Interviewer: The target is a type II toxin-antitoxin system death-on-curing family toxin from Methanothrix sp.

Target sequence: MDKVHAMAFDLKKGIIIIIHEDLIRRGGEVSGIRDEGTIDYILDKINGADDVFEKAAWALYMSRLHPFYDGNKRTAFVLAAMILRIYRYWIGKQDEEEIHQLLHKISNSDHECDVEDIKRWLKKKSRRWWATVQRTLYDYS

Starting minibinder: MSRRERLERRLRRLIELYESNKDTYFMIRRYARDSNKDPGEYEEYLRELERIQERLARAIRKTEEELAE

This is the structural model for those sequences.
């Protein structure tokens, strides 16, 4: 079924920080951690979740907690994408605008943000990588 | 849509998948290294990604050859 579940998942804080630094370097914005405790909190939630879409939902939720001075949405997006790819899922380019709109809502809302709603969206939009490759290799118009 | 237009569209899609698969390979390899886990746990997945990369590369070359005809 899903052989990725046999791999031990143990996300380290350093990977999150590297993602952020890479994005800020490209964009020329202010780098830095505003609140390291929120990174620790998100890391615990991601590592503690058993479900890949819950892990990725917590990664997107990080944009709401604002752990960095800049690049919070982009860092959250890249982290969520990496988690999905570890488990052989991804979101296609045709759906990337929707995820950016979702991130805007997650990060800018003063109302409750429900991780379960984010998880449901991710389950609906994510695709298995091998199935995508097979379709492209054999689906000629 | 013309034959040329179909082949060009296919080539663009193949290149996108090729680049995405390459990015995934380096992400997984870096994650395996930095996680303090036995790299062998990820070896099968990395080999799968390499096989996919080879298939995509062959499909790209074949499509480029068809465009040149």
């Amino acid at each position: 079924m899903d052989k990725v579940h046999a791999m031990a998942f143990d996300l380290k804080k350093g990977i999150i920080i590297i993602i952020h630094e890479d994005l800020i370097r490209r964009g020329g914005e202010v780098s830095g951690i505003r609140d390291e405790g929120t990174i620790d909190y998100i890391l615990d939630k991601i590592n503690g979740a058993d479900d890949v879409f819950e892990k990725a939902a917590w990664a997107l939720y990080m944009s709401r907690l604002h752990p960095f001075y800049d690049g919070n949405k982009r860092t959250a997006f890249v982290l969520a994408a990496m988690i999905l790819r570890i488990y052989r899922y991804w979101i296609g380019k045709q759906d990337e605008e929707e995820i950016h709109q979702l991130l805007h809502k997650i990060s800018n809302s003063d109302h409750e943000c429900d991780v379960e709603d984010i998880k449901r969206w991710l389950k609906k939009k994510s695709r298995r990588w091998w199935a995508t490759v097979q379709r492209t290799l054999y689906d000629y118009s | 849509m013309s034959r040329r237009e179909r082949l060009e569209r296919r080539l663009r899609r193949l290149i996108e998948l090729y680049e995405s698969n390459k990015d995934t390979y380096f992400m997984i390899r870096r994650y395996a290294r930095d996680s303090n886990k036995d790299p062998g746990e990820y070896e099968e997945y990395l080999r799968e990604l390499e096989r996919i990369q080879e298939r995509l590369a062959r499909a790209i070359r074949k499509t480029e050859e068809e465009l040149a005809e």

Designer: All structures and outcomes here are computed predictions, unverified by measurement.

Interviewer: The first trial changes binder Thr24 to Ser in helix 1. The threonine rests against target Arg85 and hydrogen-bonds to it. Is this variant worth synthesizing for tighter binding?

Designer: Yes, likely worth it: predicted binding improves, and this becomes the working design. Serine keeps both interactions. Elsewhere, binder Arg10 gains hydrogen bonds to the backbone of target Thr136 and Leu137, and binder Arg30 meets target Ile15. Dropping the methyl group may let the helix settle more comfortably.

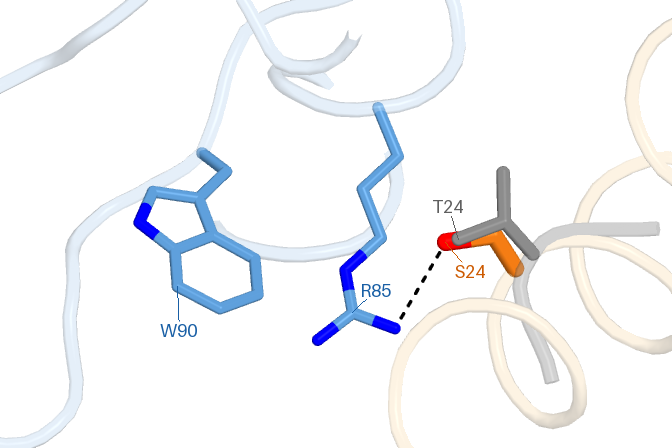
Binder Thr24 to Ser, with the old side chain gray, the new one orange, and target Arg85 and Trp90 blue. Dashes in these pictures mark polar contacts in a single prediction; the description keeps to bonds found in a majority of the models.

Interviewer: Binder Glu44, in helix 2, has no lasting contact with the target. True or false: Glu44 to Phe makes a weaker binder.

Designer: True, it is predicted to be weaker, so glutamate stays. Phenylalanine finds no steady partner either, and binder Arg10 loses its hydrogen bonds to the target backbone. The local contacts don't explain that distant effect.

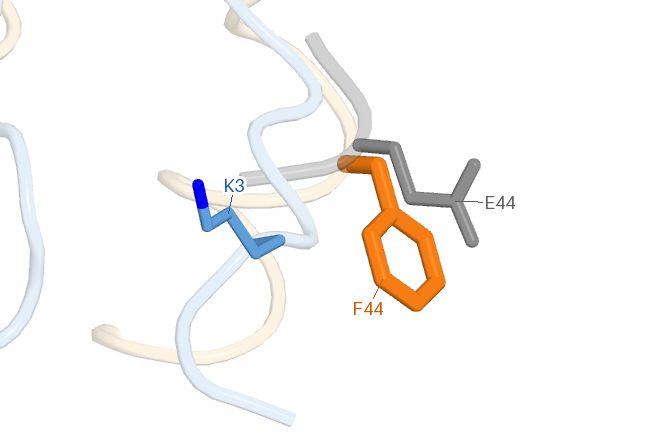
Binder Glu44 to Phe, shown with target Lys3.

Interviewer: Binder Arg55, in helix 2, hydrogen-bonds to target Gln134 and lies against target Leu137. Say whether Arg55 to Asn raises binding.

Designer: It doesn't; modelled binding is flat, and arginine stays. Asparagine only grazes target Leu137, but binder Leu56 now packs there, perhaps offsetting the loss.

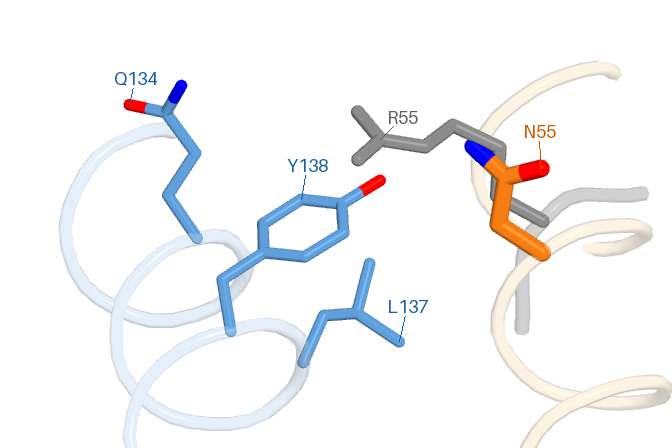
Binder Arg55 to Asn, with target Gln134, Leu137 and Tyr138.

Interviewer: Binder Tyr45, in helix 2, hydrogen-bonds to the backbone of target Arg85 and touches target Ile86, Arg88 and Trp130. Compared with the working design, does Tyr45 to Glu improve binding?

Designer: No, predicted binding declines sharply, and the mutation is dropped. The binder can no longer be placed reliably on the target, so there are no new contacts to describe. A smaller, charged glutamate probably cannot replace a ring that covers nonpolar surface while offering its hydroxyl to the backbone.

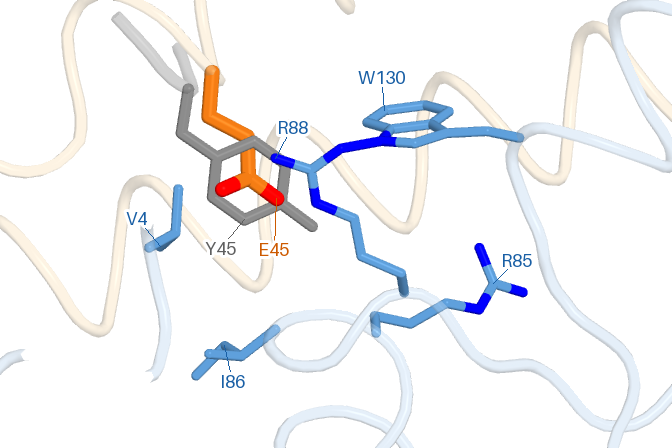
Binder Tyr45 to Glu, with target Arg85, Ile86, Arg88 and Trp130.

Interviewer: Binder Ser24 touches and hydrogen-bonds to target Arg85. Is Ser24 to Asp worth making if I want tighter binding?

Designer: No, it is expected to bind far worse, so serine stays. Aspartate forms a salt bridge with target Arg85, and some contacts appear elsewhere. However, binder Ser20 and Asn21 lose their hydrogen bonds to target Arg85 and Trp129, respectively, and binder Tyr45 leaves target Ile86. Stripping water from a carboxylate and disturbing its neighbors may cost more than the salt bridge returns.

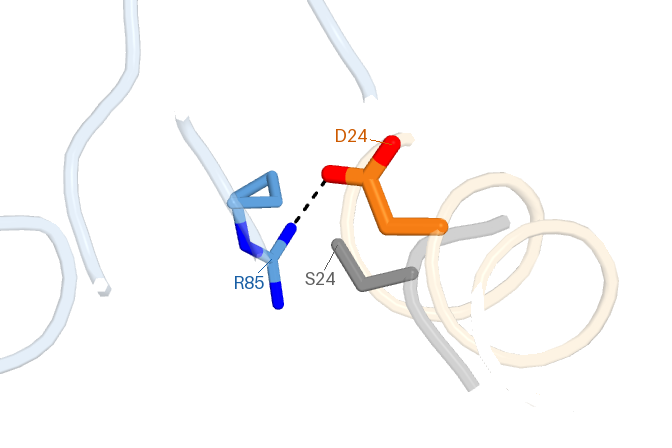
Binder Ser24 to Asp, with target Arg85.

Interviewer: Binder Asp34, in helix 1, only brushes target Lys12, Ile15 and Ile18. True or false: Asp34 to Glu weakens binding.

Designer: False; computed binding barely shifts, and aspartate remains. The longer glutamate rests on both target isoleucines, and binder Arg55 gains a hydrogen bond to target Tyr138. Meanwhile, binder Arg30 leaves target Ile15 and binder Arg10 leaves target Tyr140, so gains and losses may cancel.

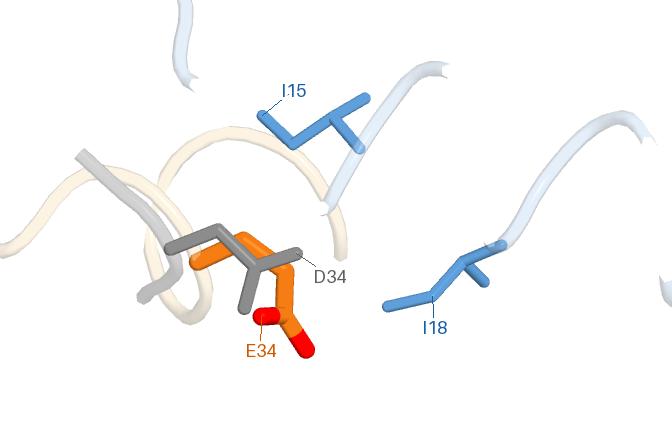
Binder Asp34 to Glu, with target Ile15 and Ile18.

Interviewer: Binder Lys37, in the loop between the helices, makes glancing contact with target Ala8 and Asp10. Say whether Lys37 to Ala raises binding.

Designer: It doesn't; predicted binding is level, so lysine is kept. Alanine has no steady target contact, and a few interactions shift elsewhere. The lysine's light touch seems to contribute little.

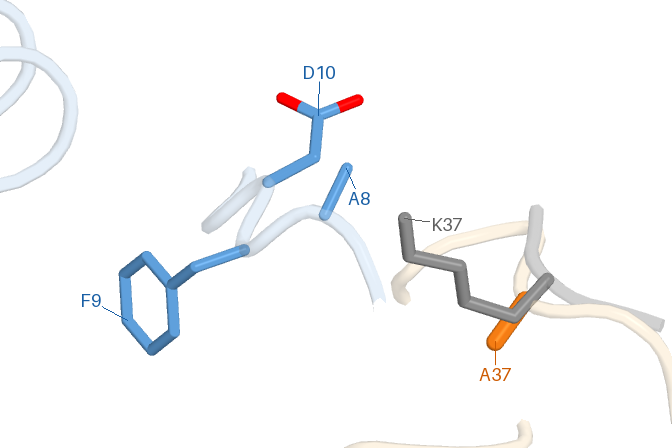
Binder Lys37 to Ala, with target Ala8, Phe9 and Asp10.

Interviewer: Binder Arg9, in helix 1, has no consistent partner on the target. Does Arg9 to Ser improve on the working design?

Designer: No, modelled binding is on a par, and arginine stays. Serine doesn't engage the target either, which probably explains the indifference. Binder Arg30 loses contact with target Ile15, at no apparent cost.

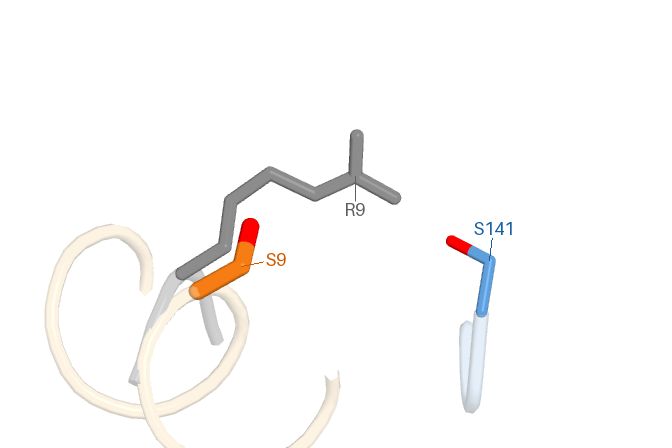
Binder Arg9 to Ser, with target Ser141.

Interviewer: Binder Met27, in helix 1, sits against target Met82. Is Met27 to Phe worth synthesizing for tighter binding?

Designer: Yes, likely so. Predicted binding improves, and Phe27 joins Ser24 in the working design. The ring keeps target Met82 and also reaches target Ile19, Asp22 and Val78. Further along the helix, binder Glu16 and Leu17 gain contacts, though binder Ser20 leaves target Trp129. A broad, rigid ring plausibly covers this mostly hydrophobic patch better than a slender methionine.

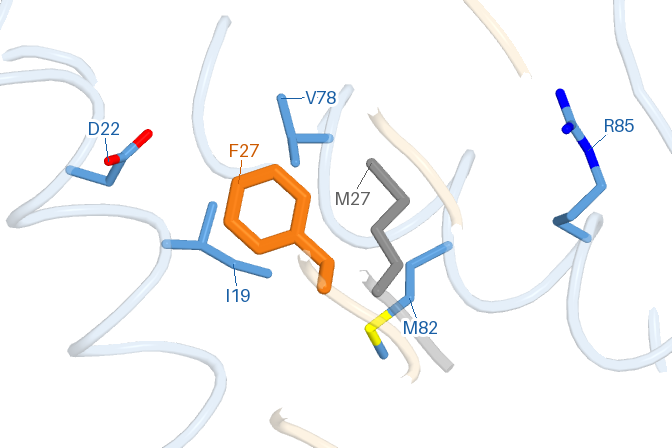
Binder Met27 to Phe, with target Ile19, Asp22, Val78 and Met82.

Interviewer: Binder Glu48, in helix 2, forms a salt bridge with target Arg88. True or false: Glu48 to Thr makes a weaker binder.

Designer: True, it becomes much weaker in the prediction, so glutamate stays. No trustworthy bound arrangement emerges. Threonine lacks both the charge and the reach of glutamate, which suggests that this salt bridge helps anchor the helix.

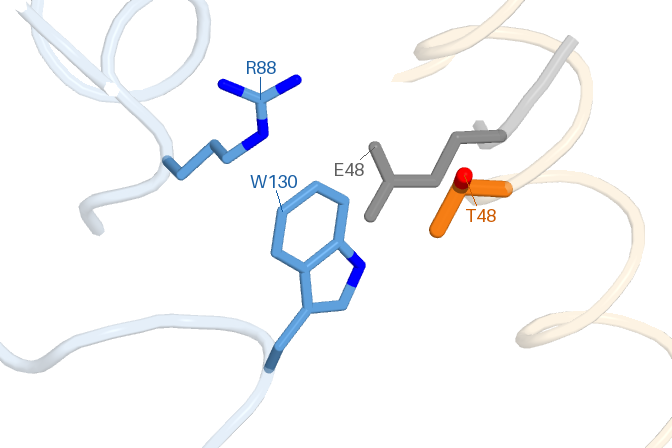
Binder Glu48 to Thr, with target Arg88 and Trp130.

Interviewer: Binder Arg13, in helix 1, leans on target Thr136. Say whether Arg13 to Gln raises binding.

Designer: It doesn't; computed binding is flat, and the mutation is set aside. Glutamine only skims target Thr136, while packing elsewhere is reshuffled, including around binder Phe27. The arginine's contact appears dispensable.

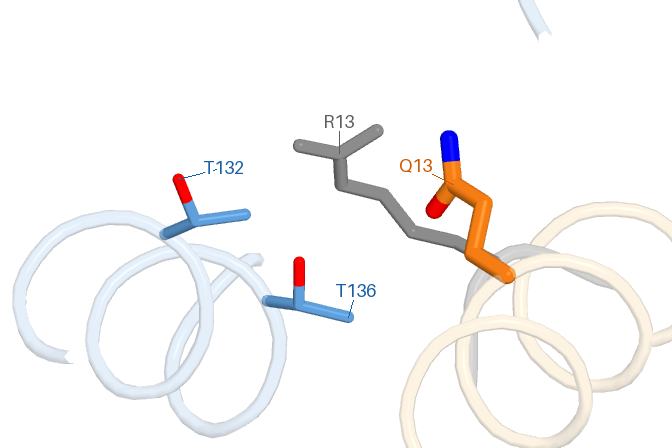
Binder Arg13 to Gln, with target Thr132 and Thr136.

Interviewer: Binder Leu17, in helix 1, nestles among target Trp90, Trp129, Val133 and Thr136. Against the working design, does Leu17 to Asp improve binding?

Designer: No, predicted binding falls steeply, and leucine is retained. The variant's position on the target is too uncertain to assign contacts. Aspartate probably fails because it puts a charge among largely nonpolar side chains while giving up leucine's hydrophobic packing.

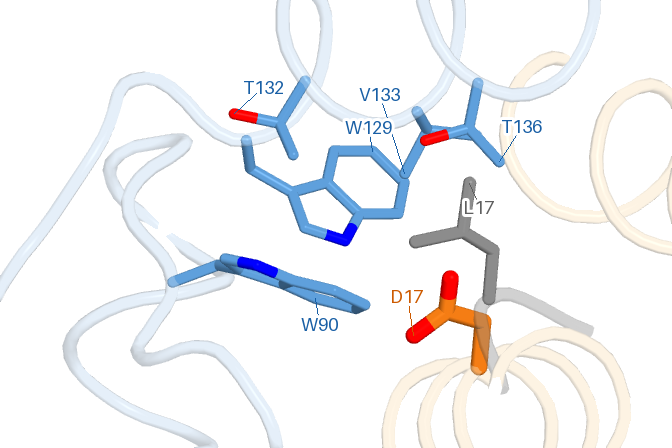
Binder Leu17 to Asp, with target Trp90, Trp129, Val133 and Thr136.

Interviewer: Binder Phe27 contacts target Ile19, Asp22, Val78 and Met82. Is Phe27 to Ala worth making for tighter binding?

Designer: No, it is expected to bind worse, so phenylalanine stays. Alanine reaches only target Met82, and binder Arg10 and Leu14 lose interactions with target Thr136. Taken with the methionine result, this suggests the patch rewards a side chain broad enough to span it.

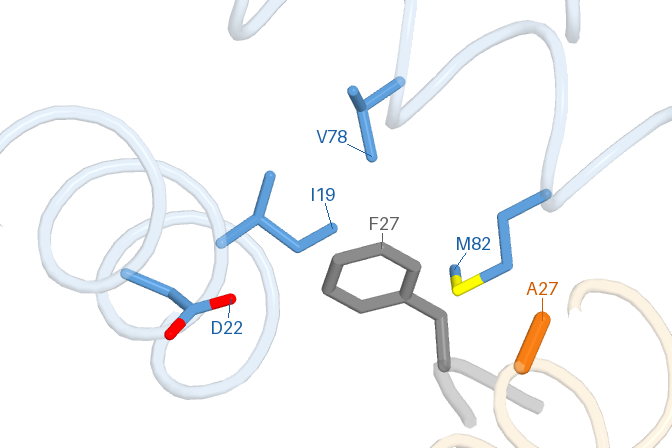
Binder Phe27 to Ala, with target Ile19, Asp22, Val78 and Met82.

Interviewer: With Phe27 now in the binder, its Ser24 still touches and hydrogen-bonds to target Arg85. True or false: Ser24 to Asp weakens binding in this setting.

Designer: True, modelled binding is again far weaker, and serine is kept. Aspartate makes its salt bridge with target Arg85, and binder Arg30 makes another with target Asp22. Yet binder Arg10 and Glu16 lose hydrogen bonds to the target backbone. The losses differ from the earlier trial, so the common cause may be the charge at this site.

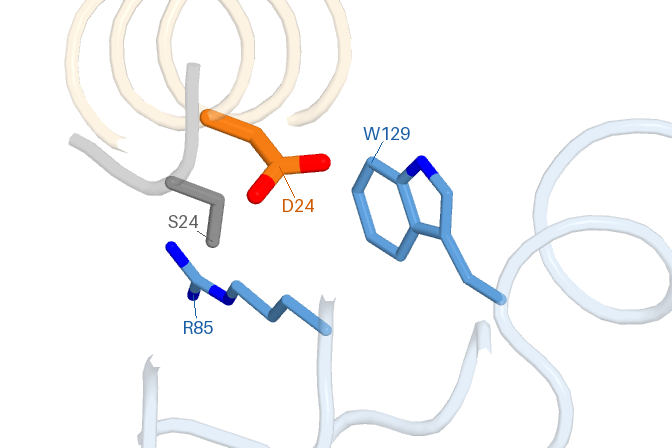
Binder Ser24 to Asp, with target Arg85 and Trp129.

Interviewer: Binder Glu16, in helix 1, lies against target Trp90 and Lys93 and hydrogen-bonds to that lysine's backbone. Say whether Glu16 to Asp raises binding.

Designer: It doesn't; predicted binding is about the same, and glutamate remains. The shorter aspartate keeps only the packing against target Lys93, suggesting that the other interactions add little.

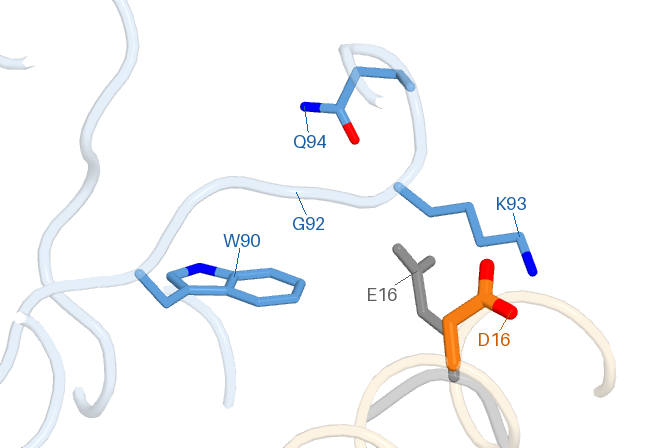
Binder Glu16 to Asp, with target Trp90 and Lys93.

Interviewer: Binder Tyr31, in helix 1, touches target Phe9, Asp10, Leu11, Met82 and Ile86, and hydrogen-bonds to the backbone of that aspartate. Compared with the working design, does Tyr31 to Phe improve binding?

Designer: Yes, computed binding improves, and the mutation is carried forward. The ring gives up the hydrogen bond and trades target Met82 for Ile15, keeping its other partners. Binder Phe27 gains target Ile15 and Ile86 while leaving Val78, and binder Lys37 settles against target Ala8. The hydroxyl may have cost more to bury than its bond repaid, or kept both rings from their best fit.

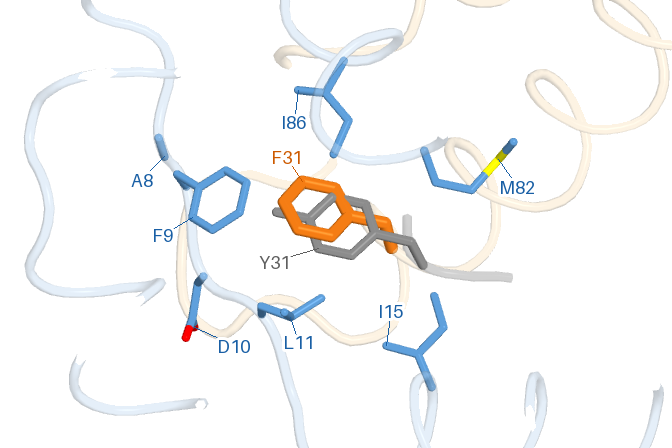
Binder Tyr31 to Phe, with target Phe9, Asp10, Leu11, Ile15, Met82 and Ile86.

Interviewer: Which design is best overall?

Designer: The one combining Thr24 to Ser, Met27 to Phe and Tyr31 to Phe. It is predicted to bind far better than the start, with a confidently modelled interface.

Final sequence: MSRRERLERRLRRLIELYESNKDSYFFIRRFARDSNKDPGEYEEYLRELERIQERLARAIRKTEEELAE

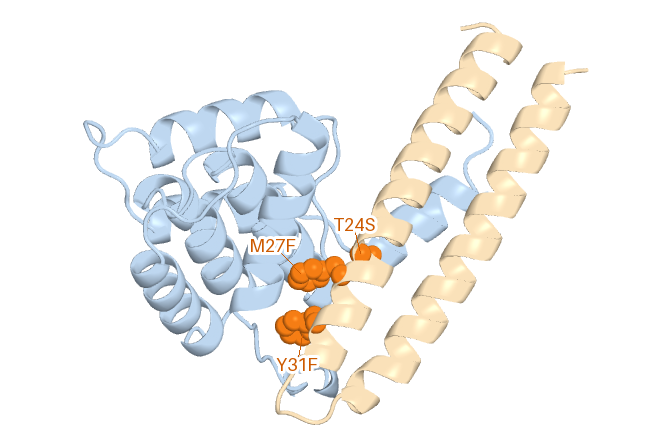
The final complex, with the target pale blue, the binder pale orange, and side chains that differ from the start as orange spheres.

Interviewer: What does this target want from a binder?

Designer: The predictions favor a hydrophobic face on helix 1. Binder Leu17 sits among target Trp90, Trp129 and Val133, while phenylalanines at binder positions 27 and 31 cover the surface around target Phe9, Ile15, Ile19, Met82 and Ile86. Between these patches, binder position 24 does best with a small, neutral serine beside target Arg85. On helix 2, the predictions favor keeping binder Tyr45, with its ring and its hydrogen bond to the target backbone, and binder Glu48, paired with target Arg88.

Binder positions 9, 13, 16, 34, 37 and 55 tolerate the mutations tried, with no predicted gain. The changes to avoid are acidic side chains at binder positions 17, 24 and 45, even where a salt bridge can form, along with alanine at 27, threonine at 48 and, for unclear reasons, phenylalanine at 44.